# Nanobody variants against the RNA-binding protein KhpA

Our target was the bacterial RNA-binding protein KhpA: MTDPVTVDSPGRAFLQYVLEAIVEDHDVLFVEASTDDLGVLLTVRVSARDMGKLIGKGGQTVRALRTLIRVIGGNVHQRVNLKILEPE

Our starting nanobody, numbered sequentially along its chain, was: QWQLVESGGGLVQAGGSLRLSCTASGFTLSINAMGWYRQTAGNEREWVAFIFRNGSTEYADSVKGRFTISRDNAKNTVYLQMNSLKPEDTAVYYCAAFNFETDIFSWGQGTPVTVSS

Here is the predicted structure of the unmutated complex.
């Protein structure tokens, strides 16, 4: 069942696309956008086994994602932050 | 100043065992996911194992069943028990910490492990 997306949140589609290419456990992959008057928060959960891939070698994958998401947000004059949830 | 210090590396024969330790100073291990990575000559670092704040663990397929990660929060230390070692396990092993509240990722300096045939 797809989650309803009623508005384009900057960075969400990009993040979803990249994470689907990286993770093995697509059933657990979760990307949610929330917005307040100060900006957008993109919240991500992946399985425990995919957490190493998300963090990446020396943290470089998560840092690259955060950088790109902030650039995407800046193009539409919104602050966009990434939050990674610890696996259940 | 905070840091992660690995120890326990060395030379071991194939089939042998080693226990690596990683002690944190200047910050509290219990609020981080902790892990081990390794790097062979000419290659990028690869993930080996993680232990999360809730105690759950995950391993790379190449070490599953042979390696065990554990932590002792009272000693601010994480361990990697490596059994049934193979020459392919030869690498520099790095302790890593990831803080889910701050998104800060930290490395140790590494401890070399050599497995001879």
């Amino acid at each position: 069942m797809t989650d309803p997306v009623t508005v384009d949140s900057p960075g969400r589609a990009f993040l979803q696309y990249v994470l689907e290419a990286i993770v093995e456990d697509h059933d657990v992959l979760f990307v949610e956008a929330s917005t307040d008057d100060l900006g957008v928060l993109l919240t991500v959960r992946v399985s425990a086994r995919d957490m190493g891939k998300l963090i990446g070698k020396g943290g470089q994958t998560v840092r690259a994602l955060r950088t790109l998401i902030r650039v995407i947000g800046g193009n539409v004059h919104q602050r966009v932050n990434l939050k990674i949830l610890e696996p259940e | 100043q905070w840091q992660l210090v690995e120890s326990g590396g060395g030379l071991v024969q194939a089939g042998g065992s080693l226990r690596l330790s990683c002690t944190a100073s200047g910050f509290t291990l219990s609020i981080n996911a902790m892990g081990w990575y390794r790097q062979t000559a000419g290659n990028e670092r690869e993930w080996v194992a993680f232990i999360f704040r809730n105690g759950s663990t995950e391993y790379a397929d190449s070490v599953k069943g042979r390696f065990t990660i554990s932590r002792d929060n009272a000693k601010n230390t994480v361990y990697l028990q490596m059994n049934s070692l193979k020459p392919e396990d030869t690498a520099v092993y790095y302790c890593a910490a990831f803080n889910f509240e701050t998104d800060i990722f930290s490395w140790g300096q590494g401890t070399p492990v050599t497995v001879s045939s």

All structures and binding effects here were computed rather than measured, and may be mistaken.

## 1. Arg53→Leu and Asp103→Tyr

The predicted outcome of Arg53→Leu in CDR2, together with Asp103→Tyr in CDR3, was poorer engagement of the target. Arg53 had formed a salt bridge with KhpA's Glu86, and Asp103 another with its Arg66. Removing both charges plausibly hurt, but the variant had no reliable pose, and we could not apportion the blame.

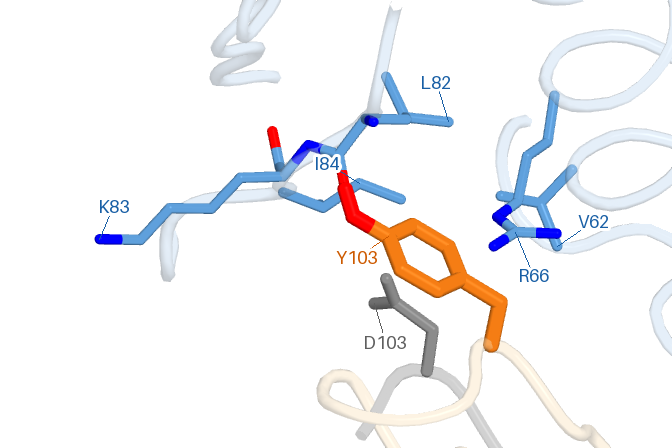
Asp103→Tyr, with the old side chain in gray, the new in orange, and target residues including Val62, Arg66 and Ile84 in blue. Here and below, any dashes link polar atoms that lie close in one sampled model; a bond that most other predictions lack is treated as absent in the text.

## 2. Arg53→Lys

There was reason to expect that Arg53→Lys made binding neither stronger nor weaker. Lysine kept the packing and backbone hydrogen bond with the target's Glu86 but lost the salt bridge, suggesting that this bridge was dispensable. The starting design remained the running best.

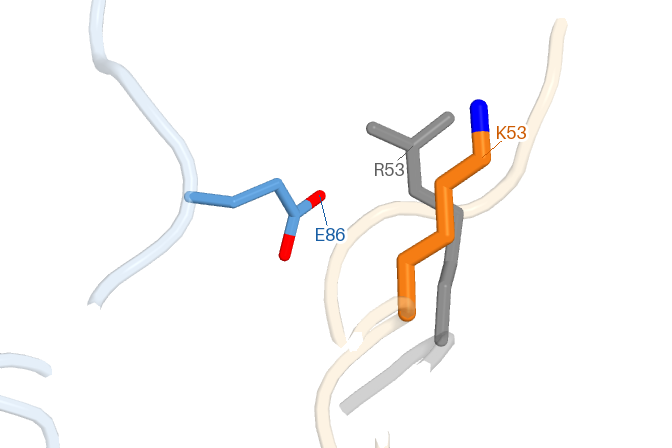
Arg53→Lys beside the target's Glu86.

## 3. Phe105→Val

With Phe105→Val in CDR3, the binder's modelled hold was essentially unchanged. The ring had rested against KhpA's Ile55, Gly58 and Gly59, whereas valine reached only Gly58. A smaller hydrophobic group apparently sufficed here, though it was not carried forward.

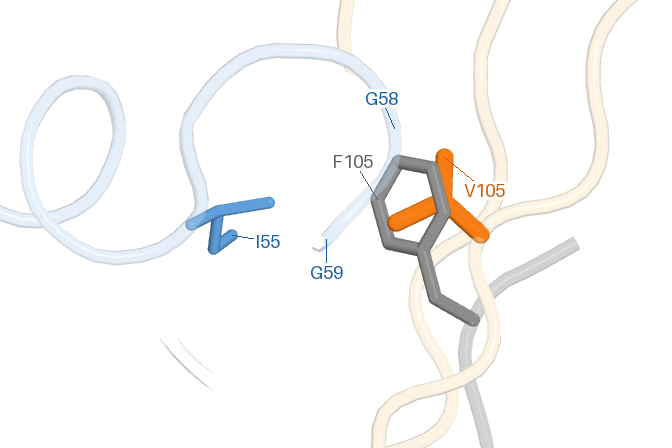
Phe105→Val with the target's Ile55, Gly58 and Gly59.

## 4. Ala33→Arg

For Ala33→Arg in CDR1, the computed outcome was a loss of engagement. Alanine had only grazed the target's Glu86. We might imagine arginine pairing with that acid, but no dependable pose emerged. Perhaps a long, charged side chain could not be accommodated.

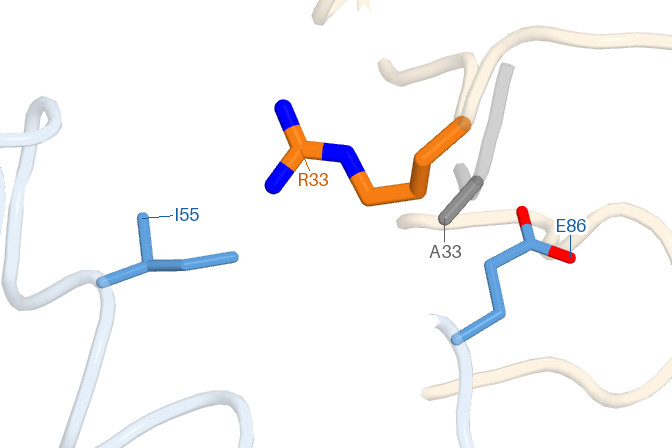
Ala33→Arg with the target's Ile55 and Glu86.

## 5. Phe100→Leu

We could expect Phe100→Leu in CDR3 to leave binding about where it was. Leucine kept the target's Met51, Ile84 and Glu86, exchanged Leu85 for Ile55, and added a backbone hydrogen bond with Arg66. Elsewhere the binder's Phe98 gained a contact, while its Glu44, Phe52 and Arg53 lost interactions. These shifts may have cancelled out, and Phe100 stayed.

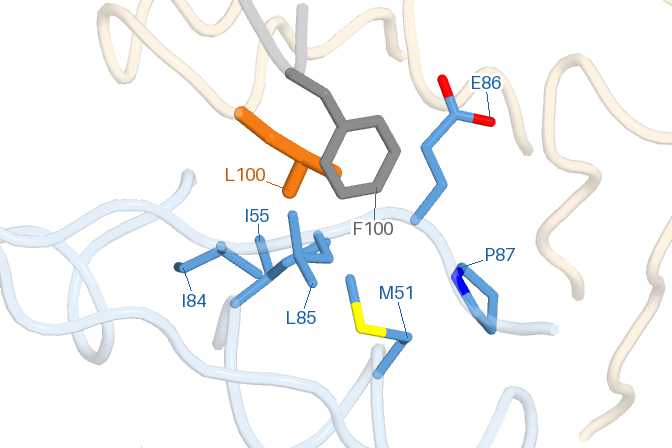
Phe100→Leu among target residues including Met51, Ile55, Ile84 and Leu85.

## 6. Ser56→Val

With Ser56→Val in CDR2, the predicted hold tightened. Serine had made no lasting contact, but valine settled against KhpA's Pro87, whose ring offers a natural surface for a small hydrophobic group. The binder's Asn54 also gained a hydrogen bond to that proline's backbone, and Phe98 reached the target's Val62, although Phe100 let go of the target's Leu85. This variant became the running best.

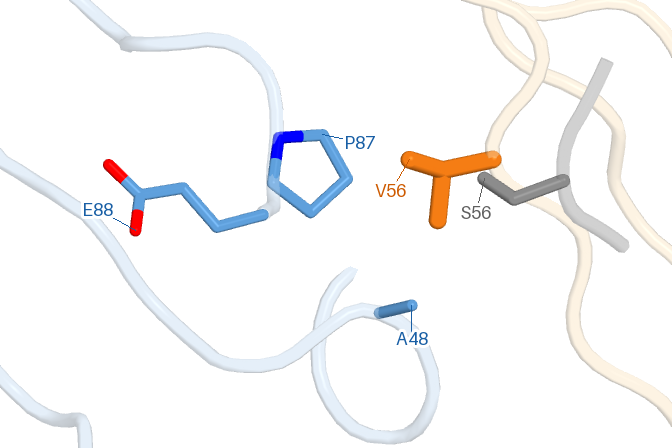
Ser56→Val with the target's Ala48, Pro87 and Glu88.

## 7. Val56→Phe

The modelled result of Val56→Phe was weaker engagement. Valine had fitted against the target's Pro87, while the phenylalanine variant could not be placed with confidence. Both residues are hydrophobic, so size or shape was the likelier difficulty.

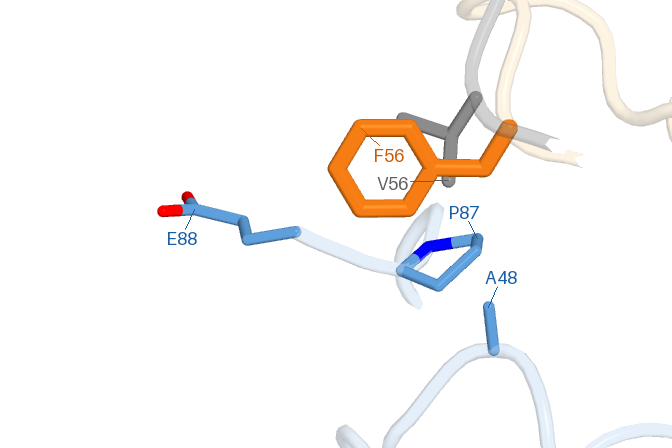
Val56→Phe near the target's Ala48, Pro87 and Glu88.

## 8. Asn54→Phe and Phe105→Asn

There were grounds to expect that Asn54→Phe in CDR2, combined with Phe105→Asn in CDR3, weakened binding. Phe54 gave up the hydrogen bond to the backbone of KhpA's Pro87 and merely brushed that residue and Glu88. Asn105 traded the ring's packing for a hydrogen bond to the backbone of KhpA's Gly58. Either substitution could have been costly, and neither was kept.

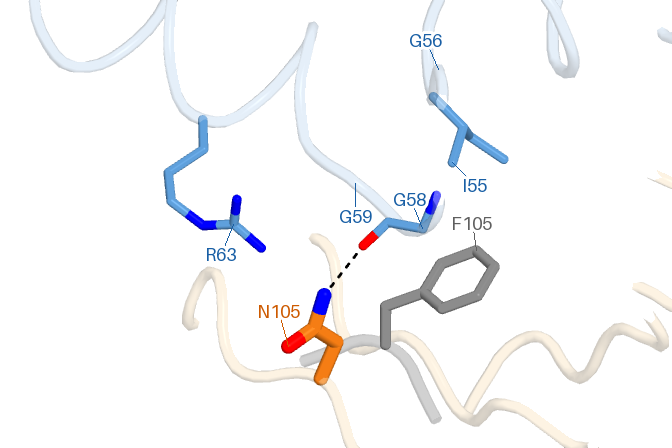
Phe105→Asn with target residues including Ile55, Gly58 and Gly59.

## 9. Phe98→Ile

With Phe98→Ile in CDR3, the computed hold loosened. Phenylalanine had spanned the target's helical residues Ile55 and Val62, but isoleucine touched only Ile55. The shorter reach probably mattered more than a new backbone hydrogen bond between the binder's Asn54 and KhpA's Glu86.

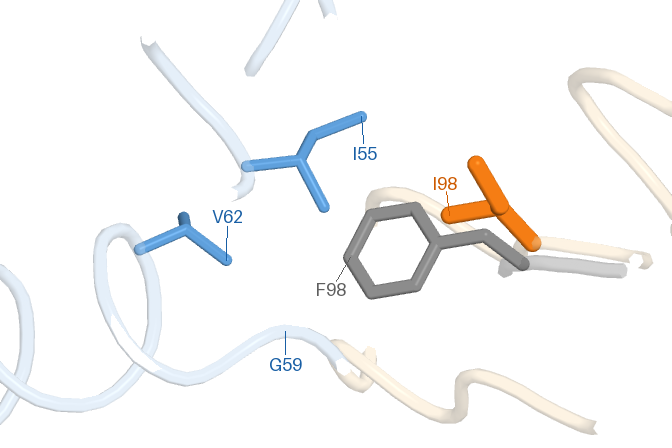
Phe98→Ile with the target's Ile55, Gly59 and Val62.

## 10. Val56→Asp

The predicted consequence of Val56→Asp was a loss of engagement. No trustworthy pose showed what replaced valine's contact with the target's Pro87, but a carboxylate would presumably suit that nonpolar ring poorly. Val56 stayed in the running best.

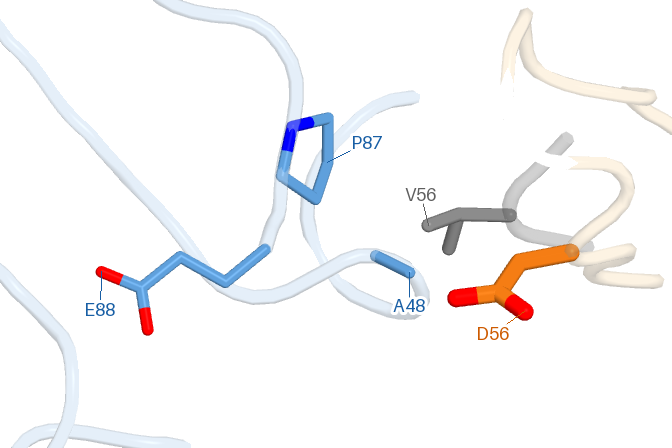
Val56→Asp alongside the target's Ala48, Pro87 and Glu88.

## 11. Asn32→Asp and Glu58→Ala

There was reason to expect that Asn32→Asp in CDR1, with Glu58→Ala in CDR2, made binding far stronger. The local contacts did not explain it. Position 32 exchanged a hydrogen bond to KhpA's Glu86 for a close approach of like charges, and Ala58 lay against KhpA's Ala48 and Arg49, as glutamate had.

Consider the neighbors, though. The binder's Trp47 and Phe50 now met the target's Arg49 and Met51, respectively, and Asn54 hydrogen-bonded to the target's Glu86. Perhaps the whole surface seated better. Neither substitution could claim the credit alone, and both entered the running best.

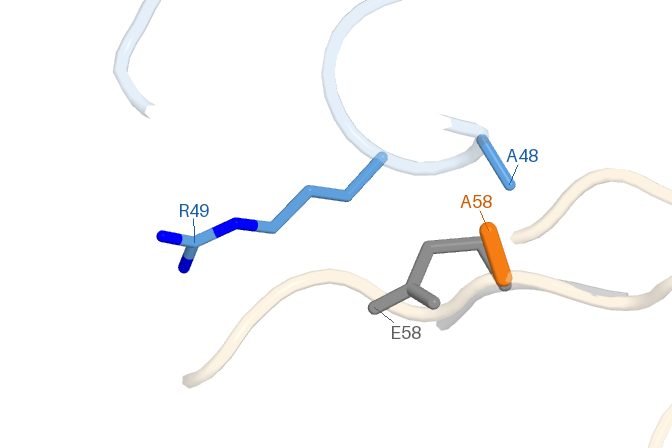
Glu58→Ala beside the target's Ala48 and Arg49.

## 12. Ile31→Ala and Asn99→Gly

With Ile31→Ala in CDR1 and Asn99→Gly in CDR3, the expected hold stayed much the same. Neither position touched KhpA consistently, before or after, which may explain the tolerance. The binder's Asp103 did lose contact with the target's Val62. The pair was not retained.

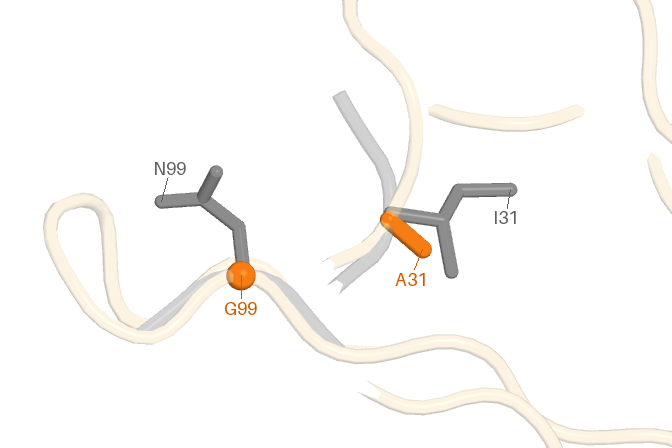
Ile31→Ala and Asn99→Gly, with no target residue near enough to draw.

## 13. Phe52→Tyr

The computed outcome of Phe52→Tyr in CDR2 was no real change in engagement. Tyrosine preserved the packing against KhpA's Ala48, Met51 and Pro87 and added a hydrogen bond to that alanine's backbone. The binder's Arg53 gained a salt bridge to the target's Glu86, but Phe50 lost the target's Met51, possibly offsetting the polar gains. Phe52 stayed.

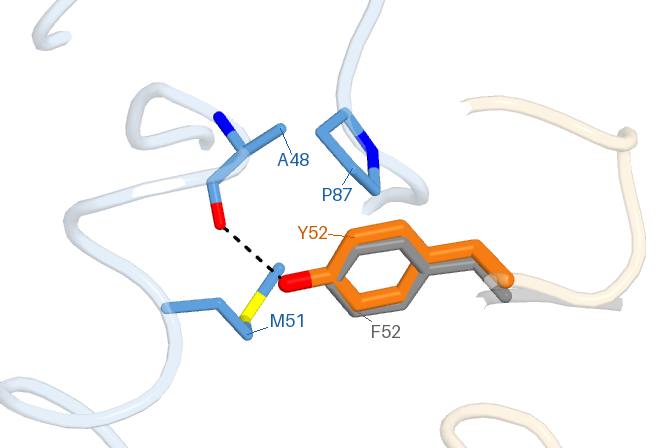
Phe52→Tyr with the target's Ala48, Met51 and Pro87.

## 14. Asn54→Lys

We could expect Asn54→Lys to make binding neither stronger nor weaker. Lysine lay against KhpA's Glu86 with a backbone hydrogen bond, but formed no salt bridge and lost asparagine's bond to the target's Pro87. The binder's Phe52 and Arg53 gained contacts with Glu86, and Asp32 no longer crowded that acid, while Phe50 lost the target's Met51. The trade looked even, and Asn54 remained.

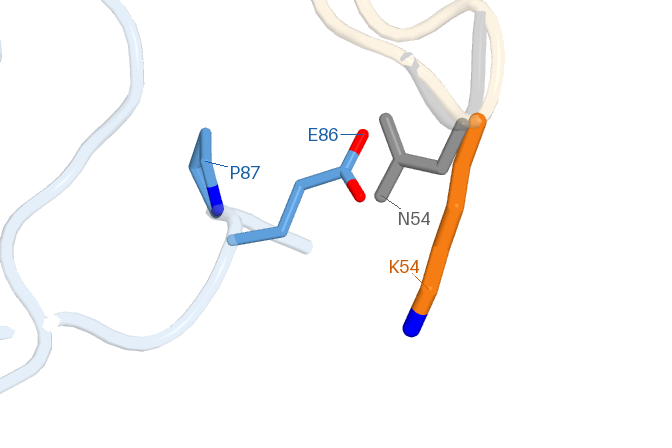
Asn54→Lys beside the target's Glu86 and Pro87.

## 15. Ala33→Leu

With Ala33→Leu in CDR1, the modelled hold tightened. Alanine had no stable partner, whereas leucine reached KhpA's Met51. Recall that arginine fared worse here in the starting design, so the benefit probably came from hydrophobic fit rather than length alone. The binder's Arg53 also regained its backbone hydrogen bond with the target's Glu86, and Asp32 no longer sat close to that acid. Although Val56 and Phe98 lost the target's Glu88 and Val62, respectively, this became the running best.

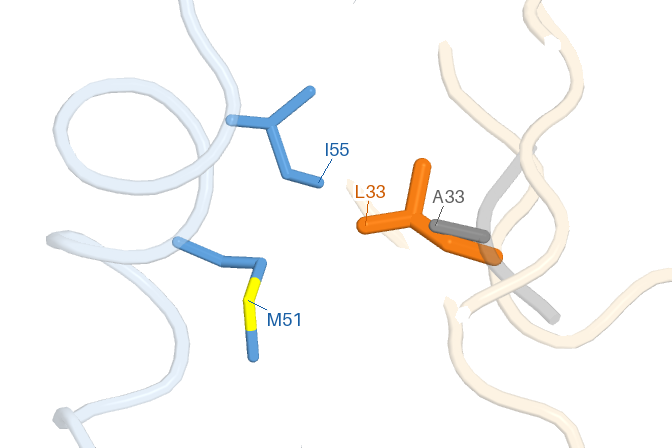
Ala33→Leu with the target's Met51 and Ile55.

## 16. Phe105→Thr

The predicted outcome of Phe105→Thr was poorer engagement. Threonine kept the target's Gly58 but lost its Ile55, and the binder's Leu33 came away from the target's Met51. Valine had also lost Ile55 without an evident penalty, so size alone was an incomplete explanation. Threonine's polarity, or the substitutions accumulated since, may have made the difference.

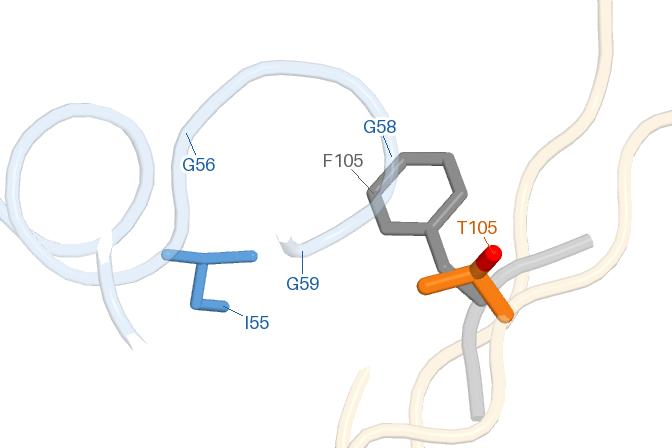
Phe105→Thr with the target's Ile55, Gly56, Gly58 and Gly59.

## What KhpA wanted from a binder

The overall best carried Asn32→Asp, Ala33→Leu, Ser56→Val and Glu58→Ala. Its interface was modelled with confidence, and its predicted binding was far better than that of the start.

Its sequence was: QWQLVESGGGLVQAGGSLRLSCTASGFTLSIDLMGWYRQTAGNEREWVAFIFRNGVTAYADSVKGRFTISRDNAKNTVYLQMNSLKPEDTAVYYCAAFNFETDIFSWGQGTPVTVSS

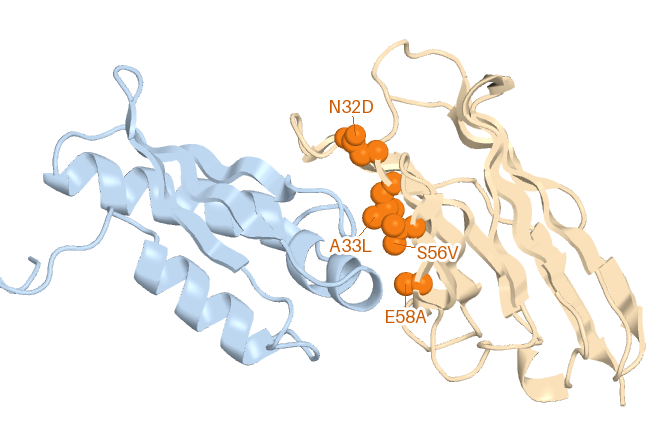
The whole final complex, with the target in pale blue, the binder in pale orange, and side chains that differ from the start as orange spheres.

So what did the predictions favor? They favored hydrophobic side chains around the target's Met51 and Ile55, supplied by the binder's Leu33 and phenylalanines 50, 52, 98, 100 and 105. Position 98 preferred its ring to isoleucine, while 52 tolerated tyrosine and 100 tolerated leucine. Against the target's Pro87, they preferred a compact valine at 56, and they strongly favored Asp32 and Ala58 as a pair.

Around that packing, the binder's Arg53 and Asn54 hydrogen-bonded to the target's Glu86, and each tolerated lysine. Its Asp103 and framework Glu44 formed salt bridges with KhpA's Arg66 and Lys57, respectively, though neither was tested alone. The predictions argued against arginine at 33, a bulky ring or an acid at 56, and probably small polar residues at 105.